# A helical minibinder against the strands and loops of a bacterial VOC family protein

The site on this bacterial VOC family protein posed a problem of mixed chemistry. Its strands and loops placed aliphatic and aromatic side chains among acidic and basic ones, so a binder had to cover nonpolar surface without burying polar groups unpaired. All structures and binding effects described here are plausible, but they were computed and not measured.

Target sequence: MLDHTGIGVADVARSAAFYDAALGALGLRRVMQLPEDLGTDGIGYGRDHPIFWIDRFHPHSVKQHTAFAARSRAEVDAFHAAAMAAGGTDNGAPGLRSPATGYPQGYYAAFVLDPDGNNMEAVFRG

Starting binder, 63 residues: SRMRIRELRRELRRIAAKLGLSELAERSIAFVAKEANGNDAVEIATLEYLIEKVQFDLDAANN

The predicted pose of the binder on its target:
Amino acid sequence: MLDHTGIGVADVARSAAFYDAALGALGLRRVMQLPEDLGTDGIGYGRDHPIFWIDRFHPHSVKQHTAFAARSRAEVDAFHAAAMAAGGTDNGAPGLRSPATGYPQGYYAAFVLDPDGNNMEAVFRG
Amino acid sequence: SRMRIRELRRELRRIAAKLGLSELAERSIAFVAKEANGNDAVEIATLEYLIEKVQFDLDAANN
């Protein structure tokens, strides 16, 4: 079971504006922000502890894929709208994914590229 | 959890010393304790993150 993960980003402030909006729609918030003078620019997002980190310590990530579990279809819709409003690039509007392309029945998801081109997904499996 | 936090602080100090970063480790420990403000889950997760970072830096320095 995955407990936490993170990615390296080119510009923490820019990515944080995106992730505040996108992850905020899923009920995640900055639960830790480490200042640059401690040798990292790390921001940890979560509900009760950090589960997703962005920083400039890890290698700059491009085309990485992460899917966040949403608690409803409405959260998936809100994730996509908030991420788009915060400068994300559309990579798959909210909707049911087809079993014909390999998705399980009832897979409701949305995809947005972050500022570095990482494919960020919210999914509700009902 | 207070026991786990003490273990993680000790480990962070130990590995940071190998890089000559003991002062940075002490500042980090103090900052994280203050910012977590009694939330042990946040403090534990953040110390684990810092340990991973310092270990990664140590591995890179040895290459």

The starting binder could not be placed on the target with confidence. Each mutant was made from the running best, initially this sequence, and compared with it.

## The binder's second and third helices

Changing threonine 46 to tyrosine, in the third helix, was predicted to diminish binding. Neither version had a reliable position on the target, so contacts could not explain the result. Thr46 was retained.

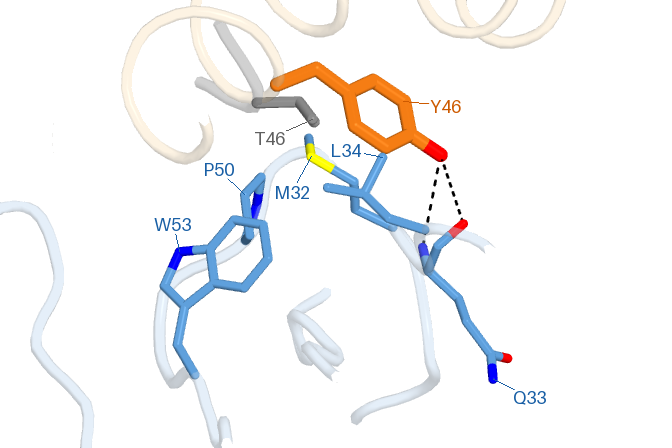
Threonine 46 to tyrosine near target Met32, Gln33, Leu34, Pro50 and Trp53, with the old side chain gray, the new one orange and target residues blue. Dashes in these pictures mark polar contacts in a single prediction; the discussion ignores those that don't recur across predictions.

The next mutant combined phenylalanine 31 to tryptophan, in the second helix, with alanine 41 to valine, in the third. Predicted binding was weaker. Both substitutions added nonpolar bulk, but the binder's placement remained uncertain and neither could be blamed individually. Both were dropped.

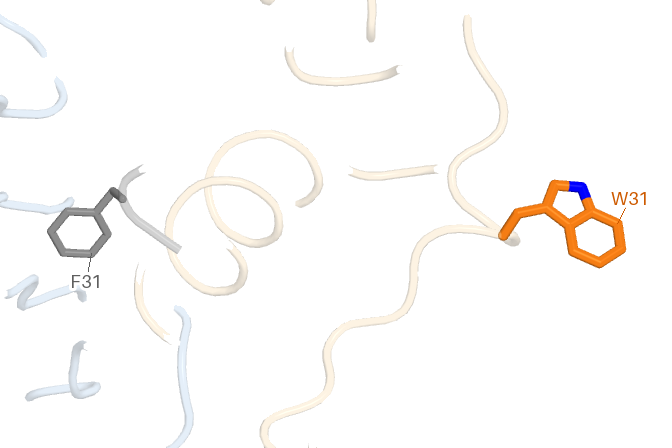
Phenylalanine 31 to tryptophan, with the old binder laid onto the new pose and no target residue near enough to draw.

Valine 54 to tyrosine, in the third helix, was predicted to boost binding greatly. The binder now settled into a defined position, although Tyr54 itself made no consistent contact with the target. The large ring may have altered how the binder's helices sat together, but the contacts did not establish a cause. This mutant became the running best.

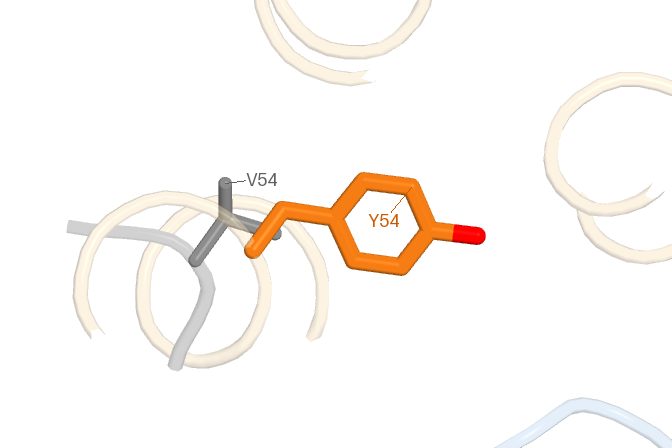
Valine 54 to tyrosine, with no target residue near enough to draw.

On the same helix, glutamate 52 to isoleucine was predicted to destabilize the complex. Glu52 had rested against target Phe57 and formed a hydrogen bond with target His58. Isoleucine preserved the nonpolar contact but had no group that could make the bond, and binder Tyr49 also stopped packing against target Asp55. These losses probably accounted for the decline, and Glu52 stayed.

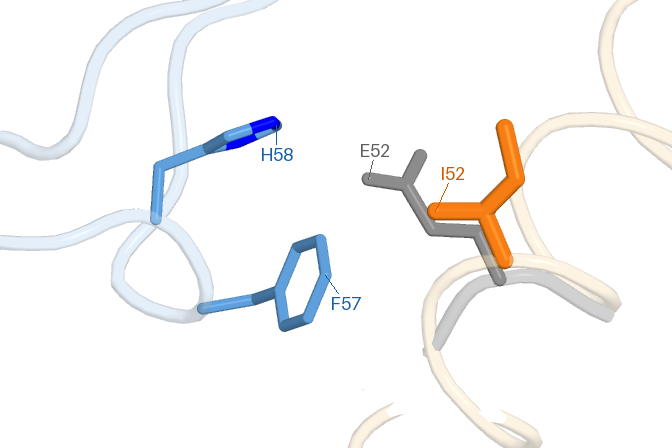
Glutamate 52 to isoleucine beside target Phe57 and His58.

## The second helix and the target's Met32 to Leu38 segment

Glutamate 35 to valine left predicted binding essentially unchanged. Both side chains lay against target Met32, suggesting that this contact needed no charge, while binder Val42 lost its own contact with that methionine. The substitution was not kept.

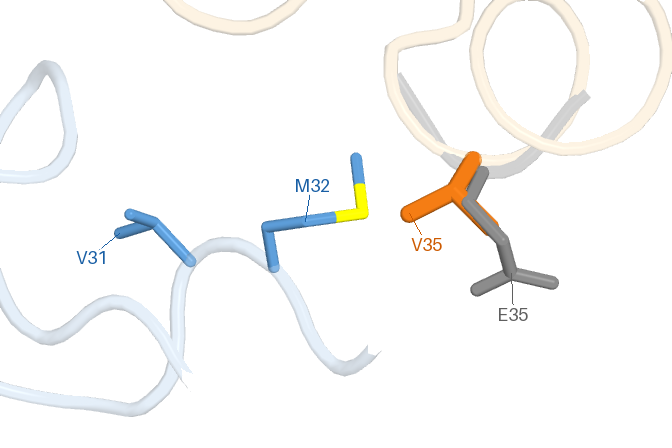
Glutamate 35 to valine beside target Val31 and Met32.

With serine 22 to proline, near the start of the second helix, predicted binding was stronger. Neither residue touched the target consistently, but contacts shifted elsewhere. Binder Arg27 exchanged its packing against target Leu38 for a hydrogen bond to the backbone of target Asp37, and binder Tyr49 gained both packing and a hydrogen bond with target Thr40. Proline restricts the backbone and is often tolerated in a helix's first turn, so it may have adjusted how this helix met the target. Pro22 was carried forward.

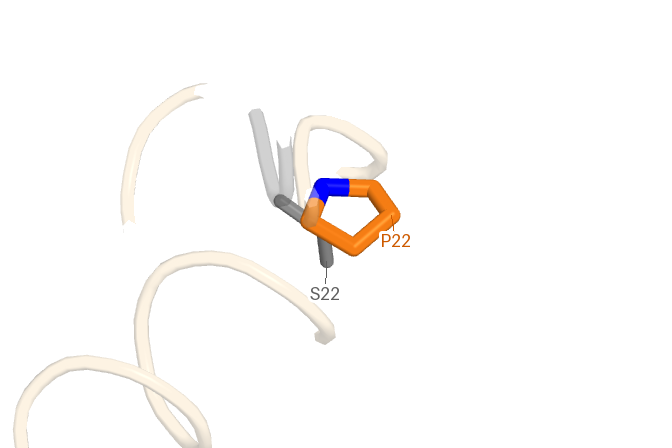
Serine 22 to proline, with no target residue within drawing range.

Phenylalanine 31 to tyrosine made no appreciable difference to predicted binding. Either ring covered target Leu34, Pro35 and Leu38, and tyrosine added a hydrogen bond to the backbone of target Gln33. That bond may have only repaid the cost of taking a hydroxyl out of water. Phe31 remained.

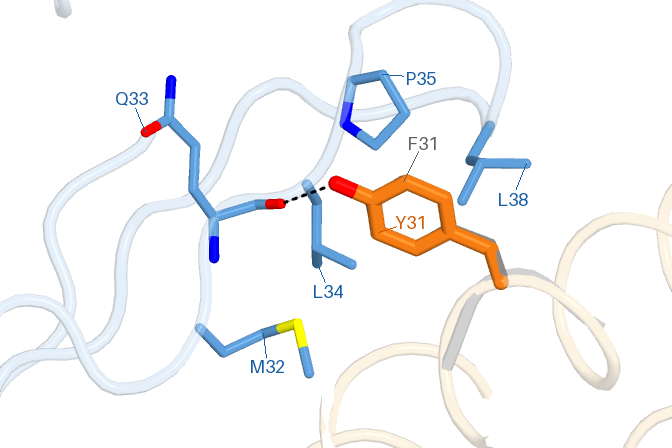
Phenylalanine 31 to tyrosine among target Met32, Gln33, Leu34, Pro35 and Leu38.

Serine 28 to aspartate was predicted to diminish binding sharply. Ser28 had just grazed target Leu38, whereas the mutant could no longer be placed reliably. A carboxylate was probably costly beside the leucine, which offered it no polar partner. The substitution was discarded.

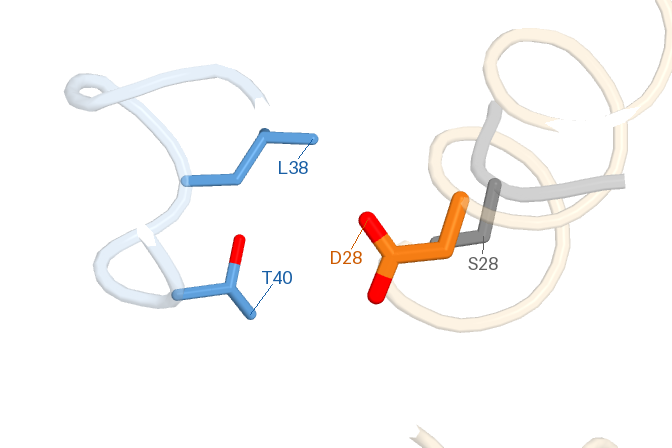
Serine 28 to aspartate near target Leu38 and Thr40.

Serine 28 to lysine together with phenylalanine 31 to leucine also gave much weaker predicted binding. The binder again lost its defined position. Lysine put a long, charged side chain where serine had skimmed target Leu38, and leucine removed the ring that had covered target Leu34, Pro35 and Leu38. Either could have been responsible, and neither was retained.

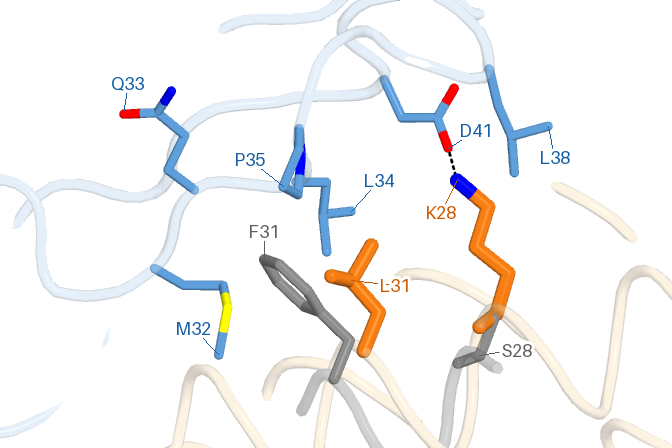
Serine 28 to lysine and phenylalanine 31 to leucine near target Met32, Gln33, Leu34, Pro35, Leu38 and Asp41.

## The third helix and the target's Leu34 and Trp53 to His58

Leucine 50 to alanine was predicted to destabilize the complex severely. Leu50 had nestled against target Leu34, and with only a methyl group in its place the binder's position became uncertain. The truncation probably left a gap in the nonpolar interface, though it could also have loosened the binder's own fold. Leu50 was kept.

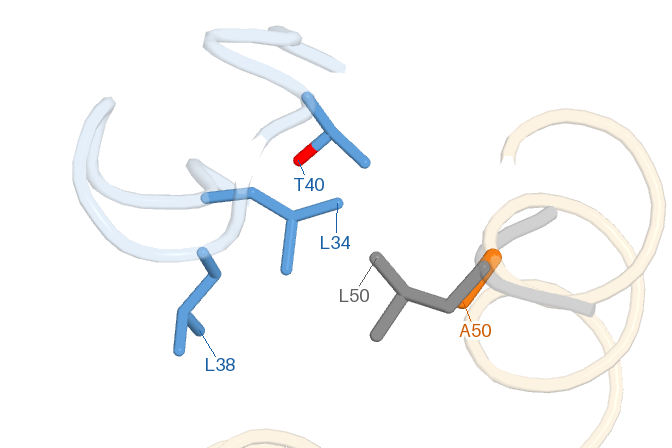
Leucine 50 to alanine near target Leu34, Leu38 and Thr40.

Predicted binding was far weaker for tyrosine 49 to isoleucine. Tyr49 had packed against target Leu34, Thr40, Trp53 and Asp55 while hydrogen bonding to Thr40 and Asp55. The isoleucine mutant had no dependable placement and was set aside. A shorter, purely aliphatic side chain apparently could not serve a pocket with both nonpolar walls and polar partners.

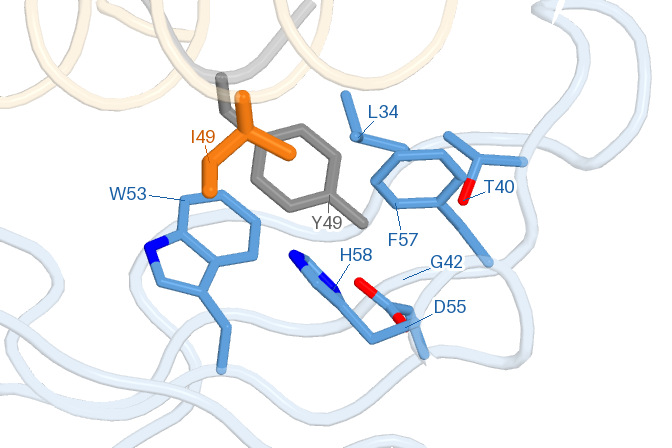
Tyrosine 49 to isoleucine among target Leu34, Thr40, Gly42, Trp53, Asp55, Phe57 and His58.

Pairing tyrosine 49 to arginine with glutamate 52 to arginine was predicted to diminish binding greatly. Arg49 still lay against target Trp53 and formed a salt bridge with target Asp55, but it lacked tyrosine's contacts with target Leu34 and Thr40. Arg52 gave up target Phe57 and His58 and only brushed target His4, while binder Leu50 came away from target Leu34. The salt bridge evidently did not offset these losses, although the effects of the substitutions could not be separated. Neither was adopted.

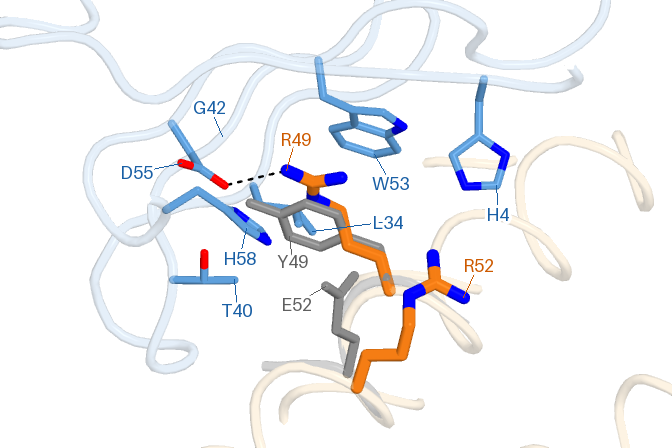
Tyrosine 49 and glutamate 52, each changed to arginine, near target His4, Leu34, Thr40, Trp53, Asp55 and His58.

Phenylalanine 56 to methionine was predicted to stabilize the complex. Both residues leaned on target Phe57. In the mutant, binder Tyr49 also reached that ring but no longer packed against target Thr40, and binder Glu52 lost its contact with Phe57. The slimmer, more flexible methionine may have allowed a better fit around the ring. This mutant became the running best.

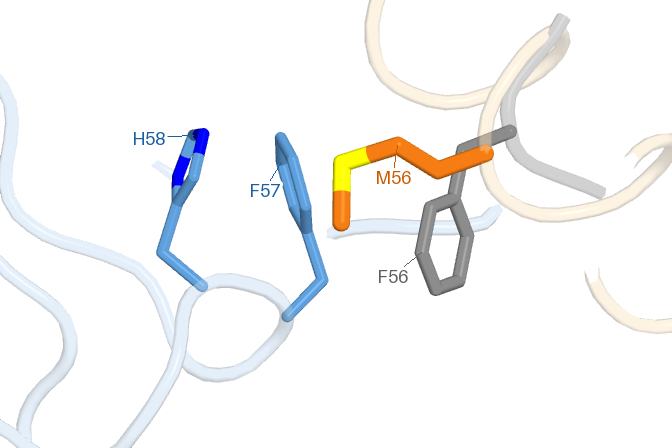
Phenylalanine 56 to methionine beside target Phe57 and His58.

## The second helix and its adjoining loop

Glutamate 35 to valine, repeated with Met56 in place, was predicted to diminish binding. Valine held the contact with target Met32, and binder Tyr49 even regained its packing against target Thr40, so the contacts did not explain the decline. Glu35 stayed.

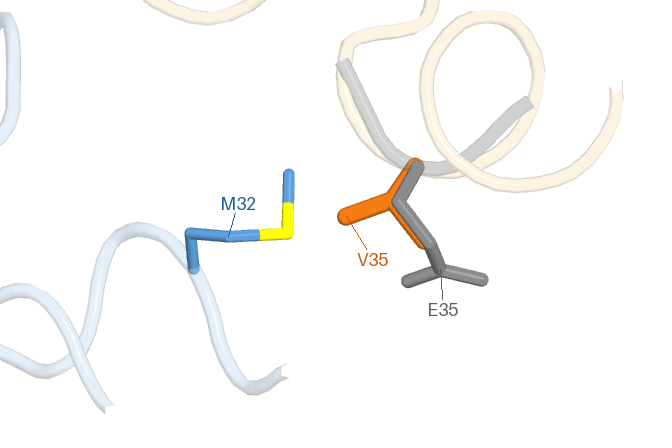
Glutamate 35 to valine against target Met32.

Serine 28 to alanine, combined with asparagine 39 to glutamine in the loop after the second helix, was predicted to boost binding. Ala28 sat against target Leu38, which serine had only grazed. Gln39 lost asparagine's hydrogen bond to the backbone of target Asp48 and made just a glancing contact with target Arg29. Alanine's small nonpolar side chain and preference for helices offered a plausible explanation, but neither substitution was tested alone. Both were carried forward.

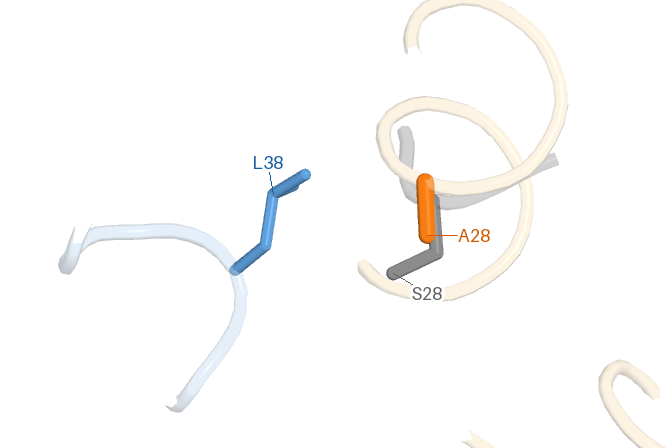
Serine 28 to alanine beside target Leu38.

For glutamate 35 to phenylalanine, predicted binding was weaker. The ring met target Met32 as glutamate had and gained no further partner. The extra nonpolar surface may have been left exposed, though the contacts gave no clear reason for the result. The running best was unchanged.

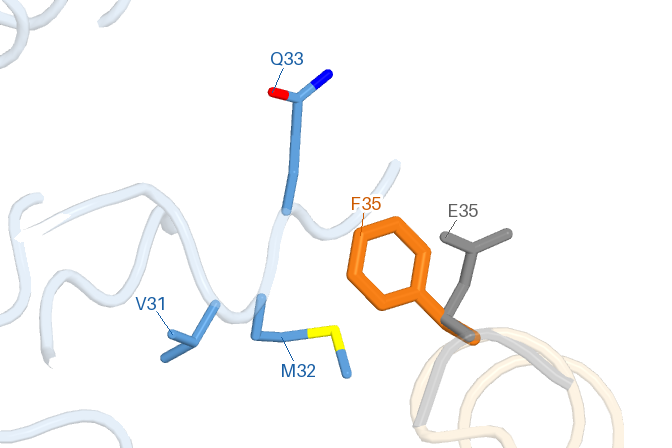
Glutamate 35 to phenylalanine near target Val31, Met32 and Gln33.

Glutamate 35 to valine, now alongside Ala28 and Gln39, was predicted to leave binding about the same. The contact with target Met32 again persisted. Valine had thus been neutral or unfavorable depending on the background, and it was not adopted.

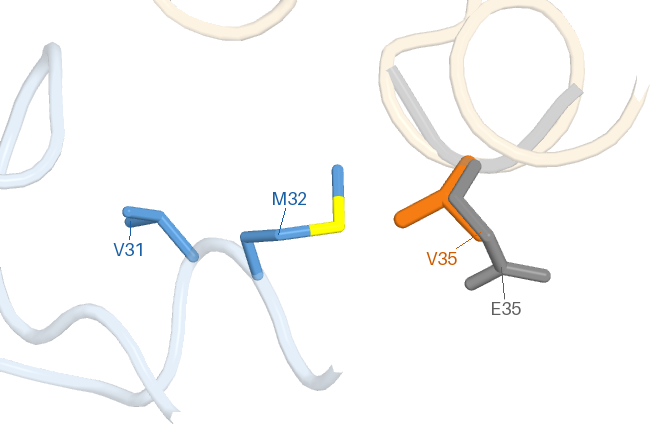
Glutamate 35 to valine next to target Val31 and Met32.

Arginine 27 to leucine with phenylalanine 31 to tryptophan was predicted to destabilize the complex. Leu27 could not reproduce arginine's hydrogen bond to the backbone of target Asp37 and made only a faint contact with target Leu38. Trp31 bonded to the backbone of target Gln33 and still covered target Pro35 and Leu38, but no longer Leu34. Binder Val42 gained a contact with target Met32. The losses apparently outweighed the gains, though neither substitution could be singled out, and both were dropped.

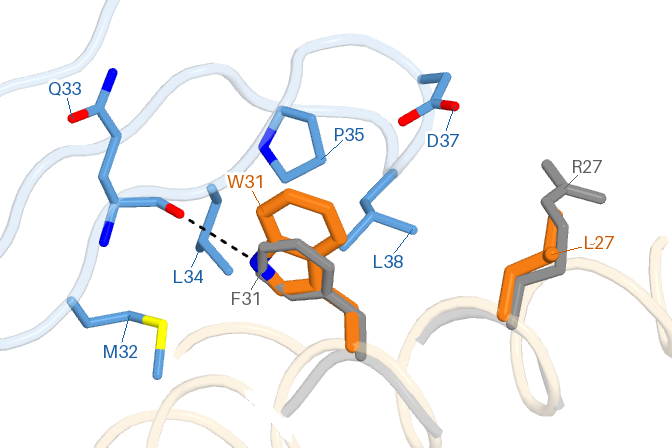
Arginine 27 to leucine and phenylalanine 31 to tryptophan near target Met32, Gln33, Leu34, Pro35, Asp37 and Leu38.

## The complete interface

The best design overall carried Pro22, Ala28, Gln39, Tyr54 and Met56. Its predicted binding was far stronger than that of the start, and its interface was modelled with confidence.

Final binder: SRMRIRELRRELRRIAAKLGLPELAERAIAFVAKEANGQDAVEIATLEYLIEKYQMDLDAANN

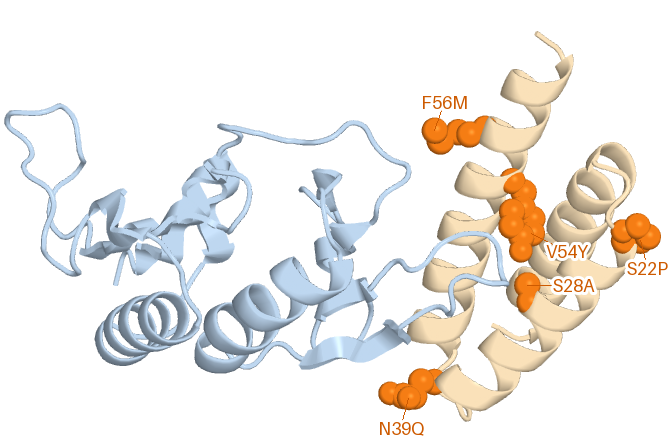
The whole final complex, with the target pale blue, the binder pale orange and side chains that differ from the start as orange spheres.

In this model, binder Tyr54 did reach the target, packing against Leu38 and hydrogen bonding to its backbone. Binder Lys53 bonded to the backbone of target Gly39 and lay against target Thr40 and Phe57. Binder Leu24 adjoined target Leu38, while binder Val42, Ala45 and Thr46 covered target Val31, Pro50, and Met32 with Leu34, respectively.

## What this target wants from a binder

The predictions favored nonpolar cover for the target's Leu34, Pro35 and Leu38. On the binder, this meant phenylalanine or tyrosine at position 31, a full leucine at 50 and a small, uncharged residue at 28. They also favored tyrosine at 49, whose ring met target Leu34, Trp53 and Phe57 while it hydrogen bonded to target Thr40 and Asp55. Tyrosine at 54 gave the largest predicted gain, and proline at 22 appeared to help indirectly.

Around this core, the models preferred a flexible methionine at binder position 56 against target Phe57 and a glutamate at 52 able to bond to target His58. Binder Arg27 supplied a hydrogen bond to the target's loop backbone, although its value was never tested alone.

The predictions argued against charge at binder position 28, truncation of Leu50 and replacement of Tyr49 by the nonaromatic residues tried. Nonpolar replacements for Glu35 and Glu52 brought no predicted benefit, and a new hydrogen bond or salt bridge was not by itself enough to improve predicted binding.